Client: What surface of the target does the binder cover? The target is a chitinase, and the binder is a 70-residue minibinder.

Target sequence: MIVLFASSNGDASITAAQLKAIMPRCKHPEYLKNINAAMKEGSINTCARKAAFLAQIAHESGELVYMEELASGQAYEGRKDLGNTEKGDGRRFKGRGPIQLTGRANYRAAGKALGLDLVNHPEKVKTPEVGFRTSVWFWTTRKLNTLADKNTLASFRMITKRINGGTMGQADREKYWGRAKKTLGC

Starting binder: MKKFKKFKVYLSDEFVKKILKSKKFKEKNVKKLSSDRVEIEGKDVKELEEKLGNDLGFGNRPYRIFGEEA

This is the structural model for those sequences.
């Protein structure tokens, strides 16, 4: 009998087969290197952390099919909670990247943390080179690894509240979470 | 010759119900994908935003619109 334990504790990577299993609609196998590098950067390096993170970005980006929302961003205009206080900010700082980073405040803070000018070049966040890094920045600054470590439904639901302020899409996120845990062996 | 596009709209379950009953969308152009998502066929994103913007509103993230590329 062959026992195949993935010793992924402290390993921030997934395989191409695992990515395909979790996100079968993703048509970008080349994103794998960006995903793994970003997870390493954010210490998303346990099965529980990877499963929760991958589930949330799978929901937010439609399995990485959509790295930028098509909507104009007008619904975000003038939102003080997003820092969208300048004319045109709703459009400029609309949702991009795997976690759908939204709002001038987030773009500015992510840019500062990553050494990138994302206020003047927000479109970079839709690229895999930047978008996975800003997604992990968002994840780590909200301390979501700590919640993921609990590996409970209640804790996973709290992750959702910290991402979107509520419970939108919770059933879909939980579907991906179960899929990711099964795929990754936790 | 109009070329219609399919848009995936991410919502809440209460707003999915509103969309499915809305007179702003022809029934044949709206398909429920899940409790919190619909697919809407339409001309372009601007038209869709105008229709959705009048019927929806909640929280910090009222909805997201994604499309399928040709």
């Amino acid at each position: 009998m062959i026992v195949l334990f993935a010793s992924s504790n402290g390993d921030a990577s997934i395989t191409a087969a695992q990515l395909k299993a979790i996100m079968p609609r993703c048509k970008h196998p080349e994103y794998l290197k960006n995903i793994n590098a970003a997870m390493k950067e954010g210490s998303i390096n346990t099965c529980a952390r990877k499963a929760a993170f991958l589930a949330q970005i799978a929901h937010e980006s439609g399995e990485l099919v959509y790295m930028e929302e098509l909507a104009s961003g007008q619904a975000y205009e003038g939102r003080k909670d997003l820092g969208n206080t300048e004319k045109g900010d709703g459009r400029r700082f609309k949702g991009r990247g795997p976690i759908q980073l939204t709002g001038r405040a987030n773009y500015r803070a992510a840019g500062k943390a990553l050494g990138l000018d994302l206020v003047n070049h927000p479109e970079k966040v839709k690229t895999p080179e930047v978008g996975f890094r800003t997604s992990v920045w968002f994840w780590t600054t909200r301390k979501l690894n700590t919640l993921a470590d609990k590996n409970t439904l209640a804790s996973f639901r709290m992750i959702t509240k910290r991402i979107n302020g509520g419970t939108m899409g919770q059933a879909d996120r939980e579907k991906y979470w179960g899929r990711a845990k099964k795929t990754l062996g936790c | 010759m109009k070329k219609f596009k399919k848009f995936k709209v991410y919502l809440s379950d209460e707003f999915v119900k509103k969309i499915l009953k809305s007179k702003k969308f022809k029934e044949k152009n709206v398909k429920k994908l899940s409790s919190d998502r619909v697919e809407i066929e339409g001309k372009d994103v601007k038209e869709l935003e105008e229709k959705l913007g009048n019927d929806l509103g909640f929280g910090n993230r009222p909805y997201r619109i994604f499309g399928e590329e040709a």

Consultant: The site is a patch of helices and loops, mainly target residues H59 to Y76 and M168 to D172, along with R25, Q100 and T102. The structures and effects on binding are all computed, and none is measured. Each step alters the best design so far, called the template.

Client: The first step is D36->R, in a binder loop. What does the aspartate touch?

Consultant: The starting binder has no reliable placement, so its contacts are unknown. Predicted binding is weaker with arginine, and the start remains the template. The variant is also unplaced, leaving no contacts to explain why.

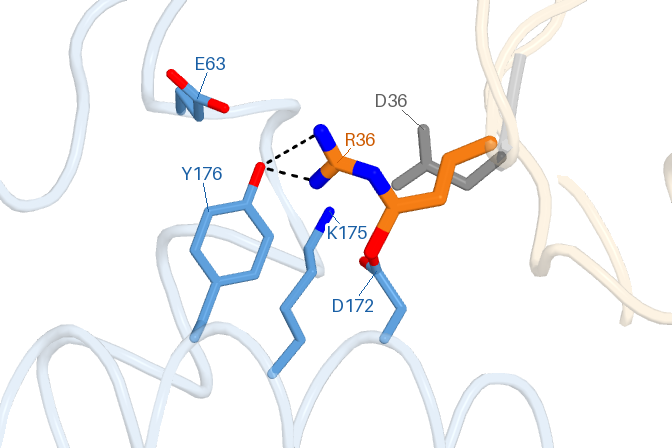
D36->R is shown near target E63, D172, K175 and Y176, with the old side chain gray, the new one orange and target residues blue. Dashes in these pictures mark polar contacts in a single prediction; a bond that most other predictions lack is treated as absent in the text.

Client: What about G67->F, in the binder's fourth strand?

Consultant: The glycine likewise has no known partners. By the model, this variant is less likely to bind, so it is dropped. Its position stays uncertain, as does the cause.

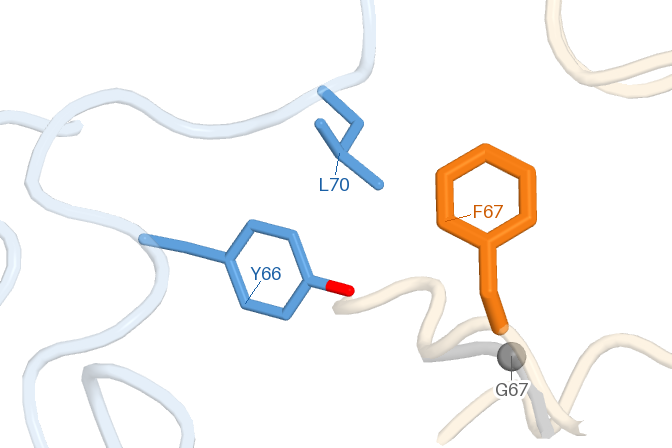
G67->F is shown with target Y66 and L70.

Client: And D36->F, back in the loop?

Consultant: Again the aspartate's contacts are unknown. Predicted binding is essentially unchanged, and the template stays. The binder still has no settled position.

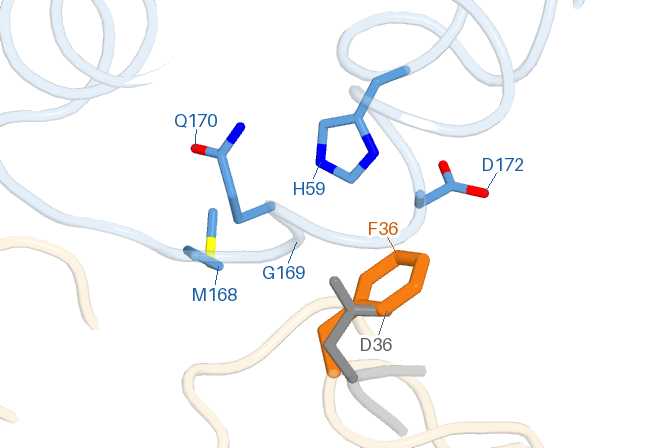
D36->F is shown with target H59, M168, G169, Q170 and D172.

Client: How do the loop changes L11->V and S35->D fare together?

Consultant: Neither old residue has contacts that can be assigned. Predicted binding is stronger, and the pair enters the template. The binder now takes a definite position, with D35 grazing target G169 and Q170, while V11 makes no lasting contact. Aspartate may suit the backbone there, but neither change is tested alone.

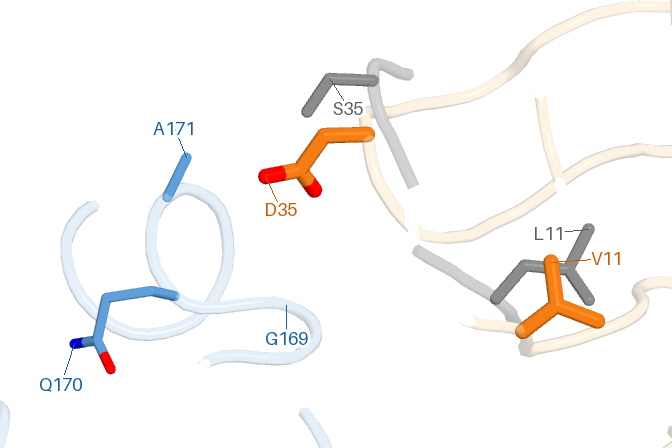
S35->D and L11->V are shown with target G169, Q170 and A171.

Client: What happens with R64->G, in the fourth strand?

Consultant: The arginine forms a salt bridge with target E60, hydrogen-bonds to its backbone and lies against target E69 and Q100. The model finds the variant far less likely to bind, so R64 stays. The binder loses its defined placement, probably because glycine supplies neither the charge nor the reach for this acidic patch.

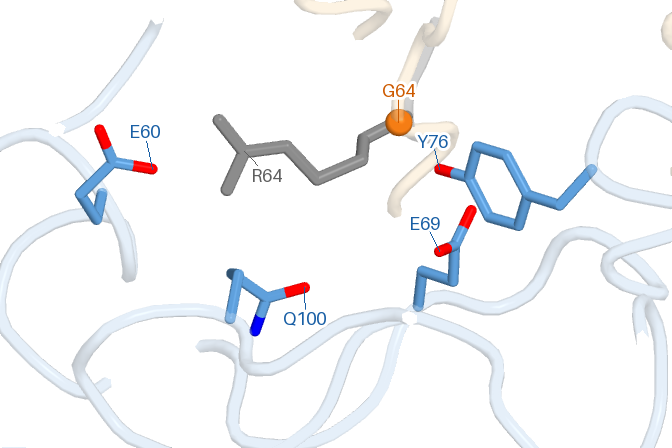
R64->G is shown with target E60, E69, Y76 and Q100.

Client: What about combining R37->Y, N60->Q, I65->M and F66->W?

Consultant: Binder R37, in the third strand, pairs with target D172 but sits near the positive target K175, and loop residue N60 brushes target R79. In the fourth strand, I65 rests on target L70 and A71, bonding backbone to backbone with L70, while F66 nestles against target Y66, E68, E69 and Q100. Predicted binding weakens, and the set is discarded. No dependable placement remains. Tryptophan may be too bulky, though any of the changes could be responsible.

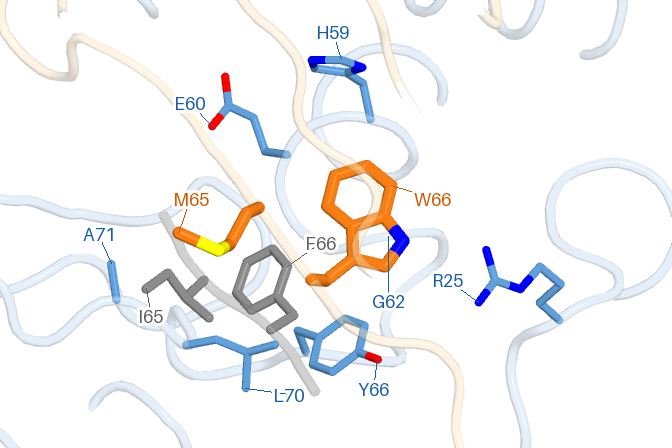
F66->W and I65->M are shown with target residues including Y66, L70 and A71.

Client: And N60->W with F66->N?

Consultant: Binder N60 only skims target R79, whereas F66 sits among target Y66, E68, E69 and Q100. This pair is much less likely to bind, by the model, and is not kept. The variant cannot be placed reliably. Losing the aromatic ring is a plausible cause, but the added tryptophan may contribute.

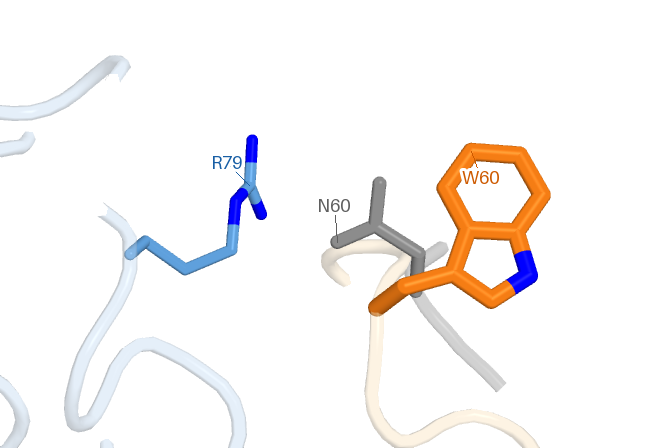
N60->W is shown with target R79.

Client: What does R37->Q do alone?

Consultant: The arginine has its salt bridge to target D172, close to the like charge of target K175. Predicted binding strengthens, so Q37 joins the template. Glutamine hydrogen-bonds to D172, although binder S12 loses touch with target M168. A neutral amide probably keeps a useful polar contact while removing the repulsion.

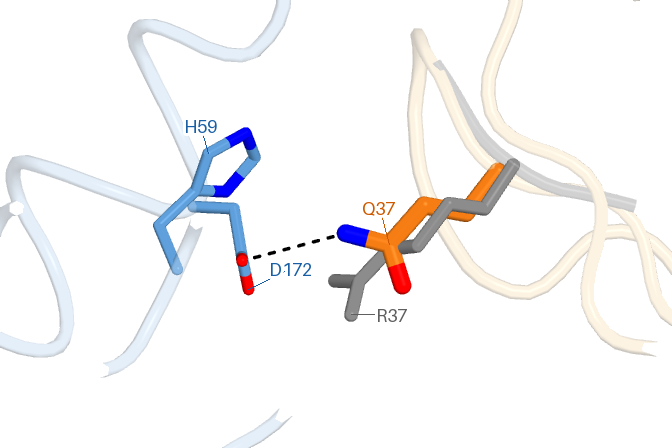
R37->Q is shown with target H59 and D172.

Client: Next come F66->W and G67->R.

Consultant: Binder F66 occupies its patch beside target Y66, and G67 lightly meets target Y66 and L70. Binding is predicted to be far weaker, and the template stands. The binder shifts: W66 lies against target G62, and R67 makes a backbone hydrogen bond with target Y66. Binder F4 and F7 leave target L70, and binder Y10 trades its bond to target H59 for contact with target M168. The larger side chains may force a poorer fit.

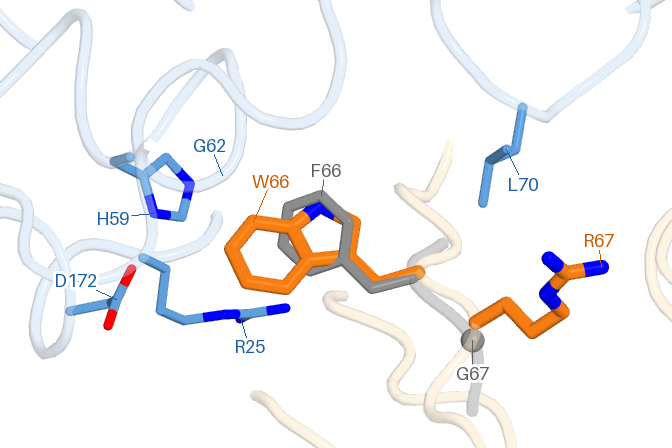
F66->W and G67->R are shown with target R25, H59, G62, L70 and D172.

Client: How about D36->V, N60->S, Y63->F and I65->V?

Consultant: Binder D36 hydrogen-bonds to target H59 and the G169 backbone, and touches target M168. Binder N60 grazes target A75, Y63 leans on target A71 and A75, and I65 holds target L70 and A71. The model makes binding much less likely, so none is carried forward. The placement becomes uncertain. Valine cannot reproduce aspartate's side-chain hydrogen bonds, which may matter, but the effects are not separable.

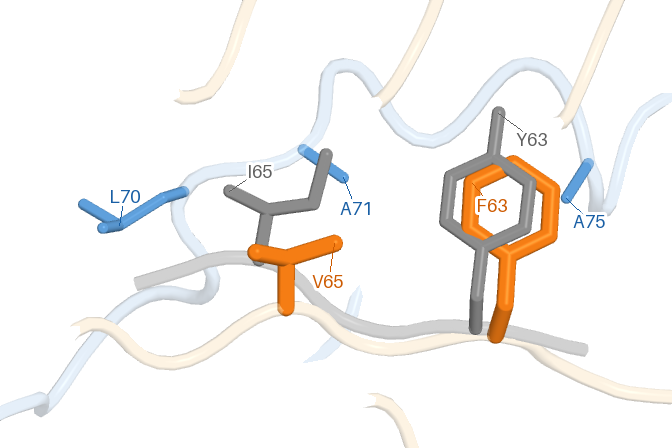
Y63->F and I65->V are shown with target L70, A71 and A75.

Client: What follows from R64->N with I65->W?

Consultant: Binder R64 supplies the salt bridge to target E60, and I65 the backbone pairing with target L70. Predicted binding is much weaker, and both old residues stay. No clear pose emerges. Asparagine, like glycine earlier, lacks arginine's length and charge, and tryptophan may add crowding.

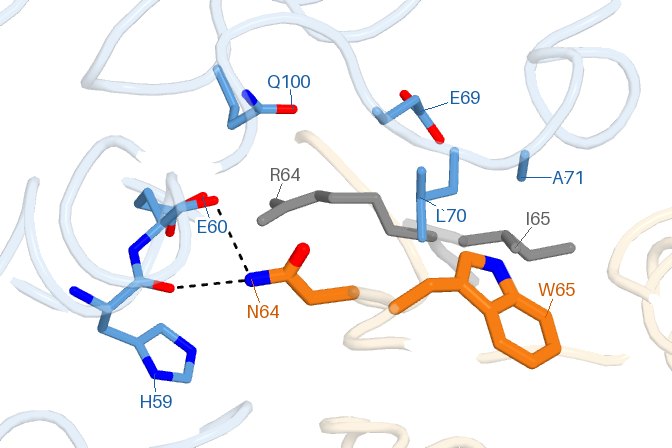
R64->N and I65->W are shown with target residues including E60, E69, L70 and Q100.

Client: And N60->S with F66->L?

Consultant: Binder N60 just reaches target A75, while F66 spans target Y66, E68, E69 and Q100. The design is far less likely to bind, by the model, and is set aside. S60 brushes target R79, and L66 keeps only target Y66. Binder F4 and F7 lose target L70, and binder Y10 moves from target H59 to M168 and D172. Leucine may fill the patch less well than a flat ring, though it is not tested alone.

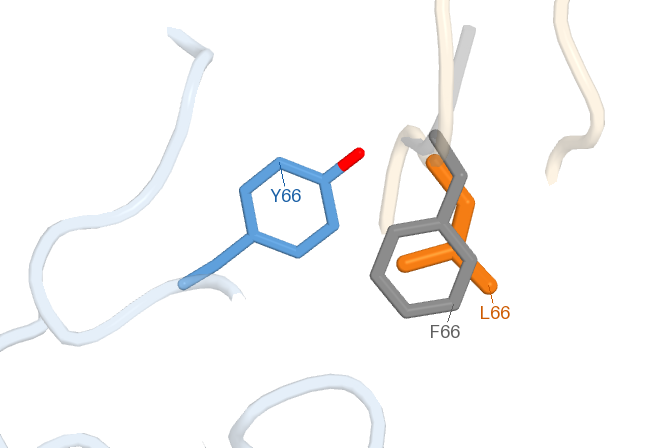
F66->L is shown with target Y66.

Client: What about F4->S, in a loop near the binder's amino terminus?

Consultant: The phenylalanine rests against target L70. Predicted binding is weaker, so F4 is retained. Serine finds no stable partner, and binder R64 now lies near the positive target R173. Lost hydrophobic cover on L70 is the likeliest reason.

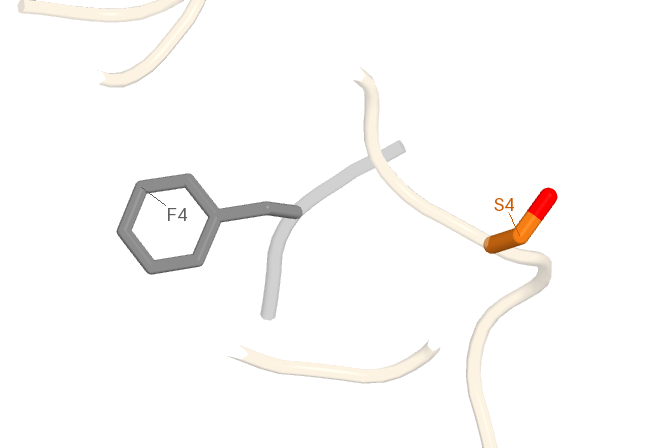
F4->S is shown, with no target residue near enough to draw.

Client: And E27->D, in another binder loop?

Consultant: The glutamate makes no consistent contact with the target. By the model, the variant is more likely to bind, and it becomes the template. Aspartate makes none either, so the contacts do not explain the gain.

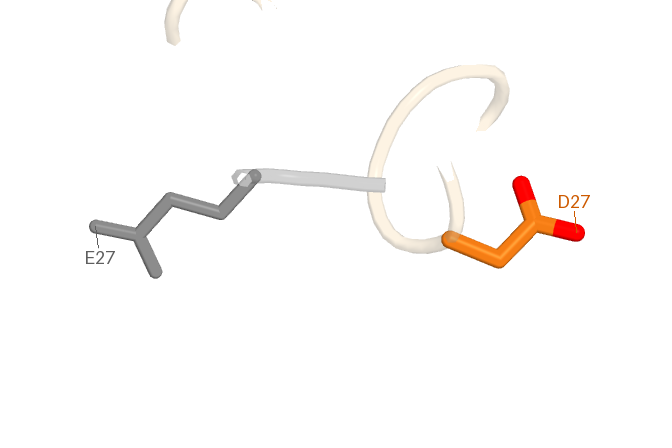
E27->D is shown, with no target residue within drawing range.

Client: What comes of K8->V, K32->R, G53->I and N60->G?

Consultant: Binder K8, in the first strand, touches target Y66 but lies near the positive target R25. K32 in the second strand and G53 in the second helix have no regular target partners, and N60 skims target A75. Predicted binding is stronger, and all are kept. V8 retains the Y66 contact, I53 grazes target Q74, and R32 and G60 hold no steady contact. Binder Y10 and D35 gain hydrogen bonds to the target backbone at G62 and Q170 respectively, and binder S34 meets target D172. Some packing by binder Y63 and I65 goes, as does R64's bond to the target E60 backbone. Relieving repulsion near R25 may help, but no single change can take the credit.

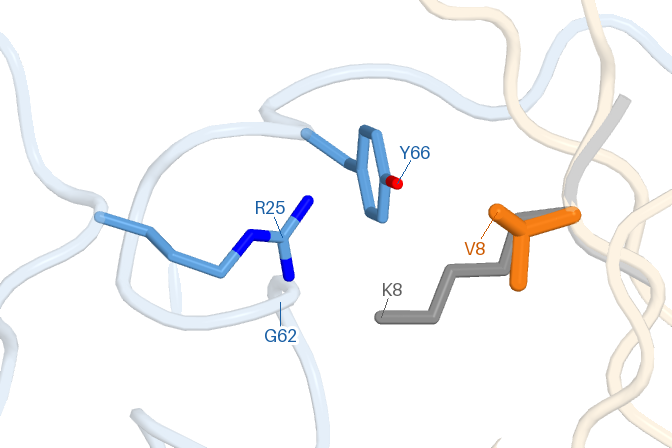
K8->V is shown with target R25, G62 and Y66.

Client: Which design is best overall?

Consultant: That latest template, carrying K8->V, L11->V, E27->D, K32->R, S35->D, R37->Q, G53->I and N60->G. Its predicted binding is far stronger than the start's, and its interface is modelled with confidence.

Final binder: MKKFKKFVVYVSDEFVKKILKSKKFKDKNVKRLSDDQVEIEGKDVKELEEKLINDLGFGGRPYRIFGEEA

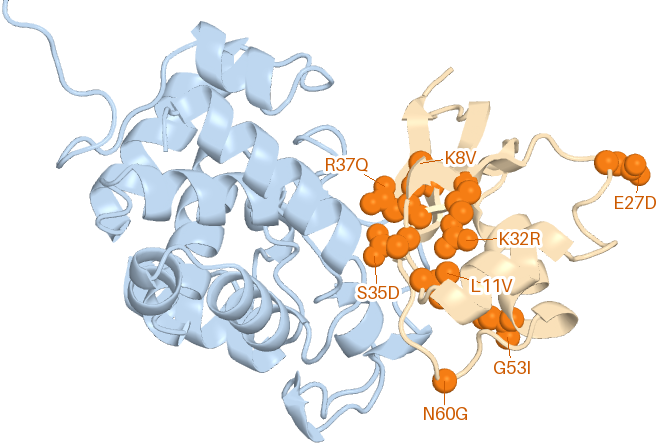
The final complex is shown with the target pale blue, the binder pale orange and side chains that differ from the start as orange spheres.

Client: So what does this target want from a binder?

Consultant: The predictions favor an interface built around the binder's fourth strand: a long, positive arginine at 64 for target E60, Q100 and T102, isoleucine at 65 pairing its backbone with target L70, and phenylalanine at 66 beside target Y66. They also favor hydrophobic cover for L70, supplied by binder F4, F7 and V45.

Polar groups complete the modelled interface. Binder D35 bonds to the target backbone from Q170 to D172, neutral Q37 to target D172, and Y10 and D36 to target H59. Binder E49 bonds to target S72 and binder E68 pairs with target R25, though neither position is varied.

The predictions argue against stripping the side chain from binder 64 or the ring from binder 4, and suggest keeping positive charges away from target K175 and perhaps R25. Replacing binder I65 or F66 also looks best avoided: every step that does so weakens predicted binding, although always alongside other changes.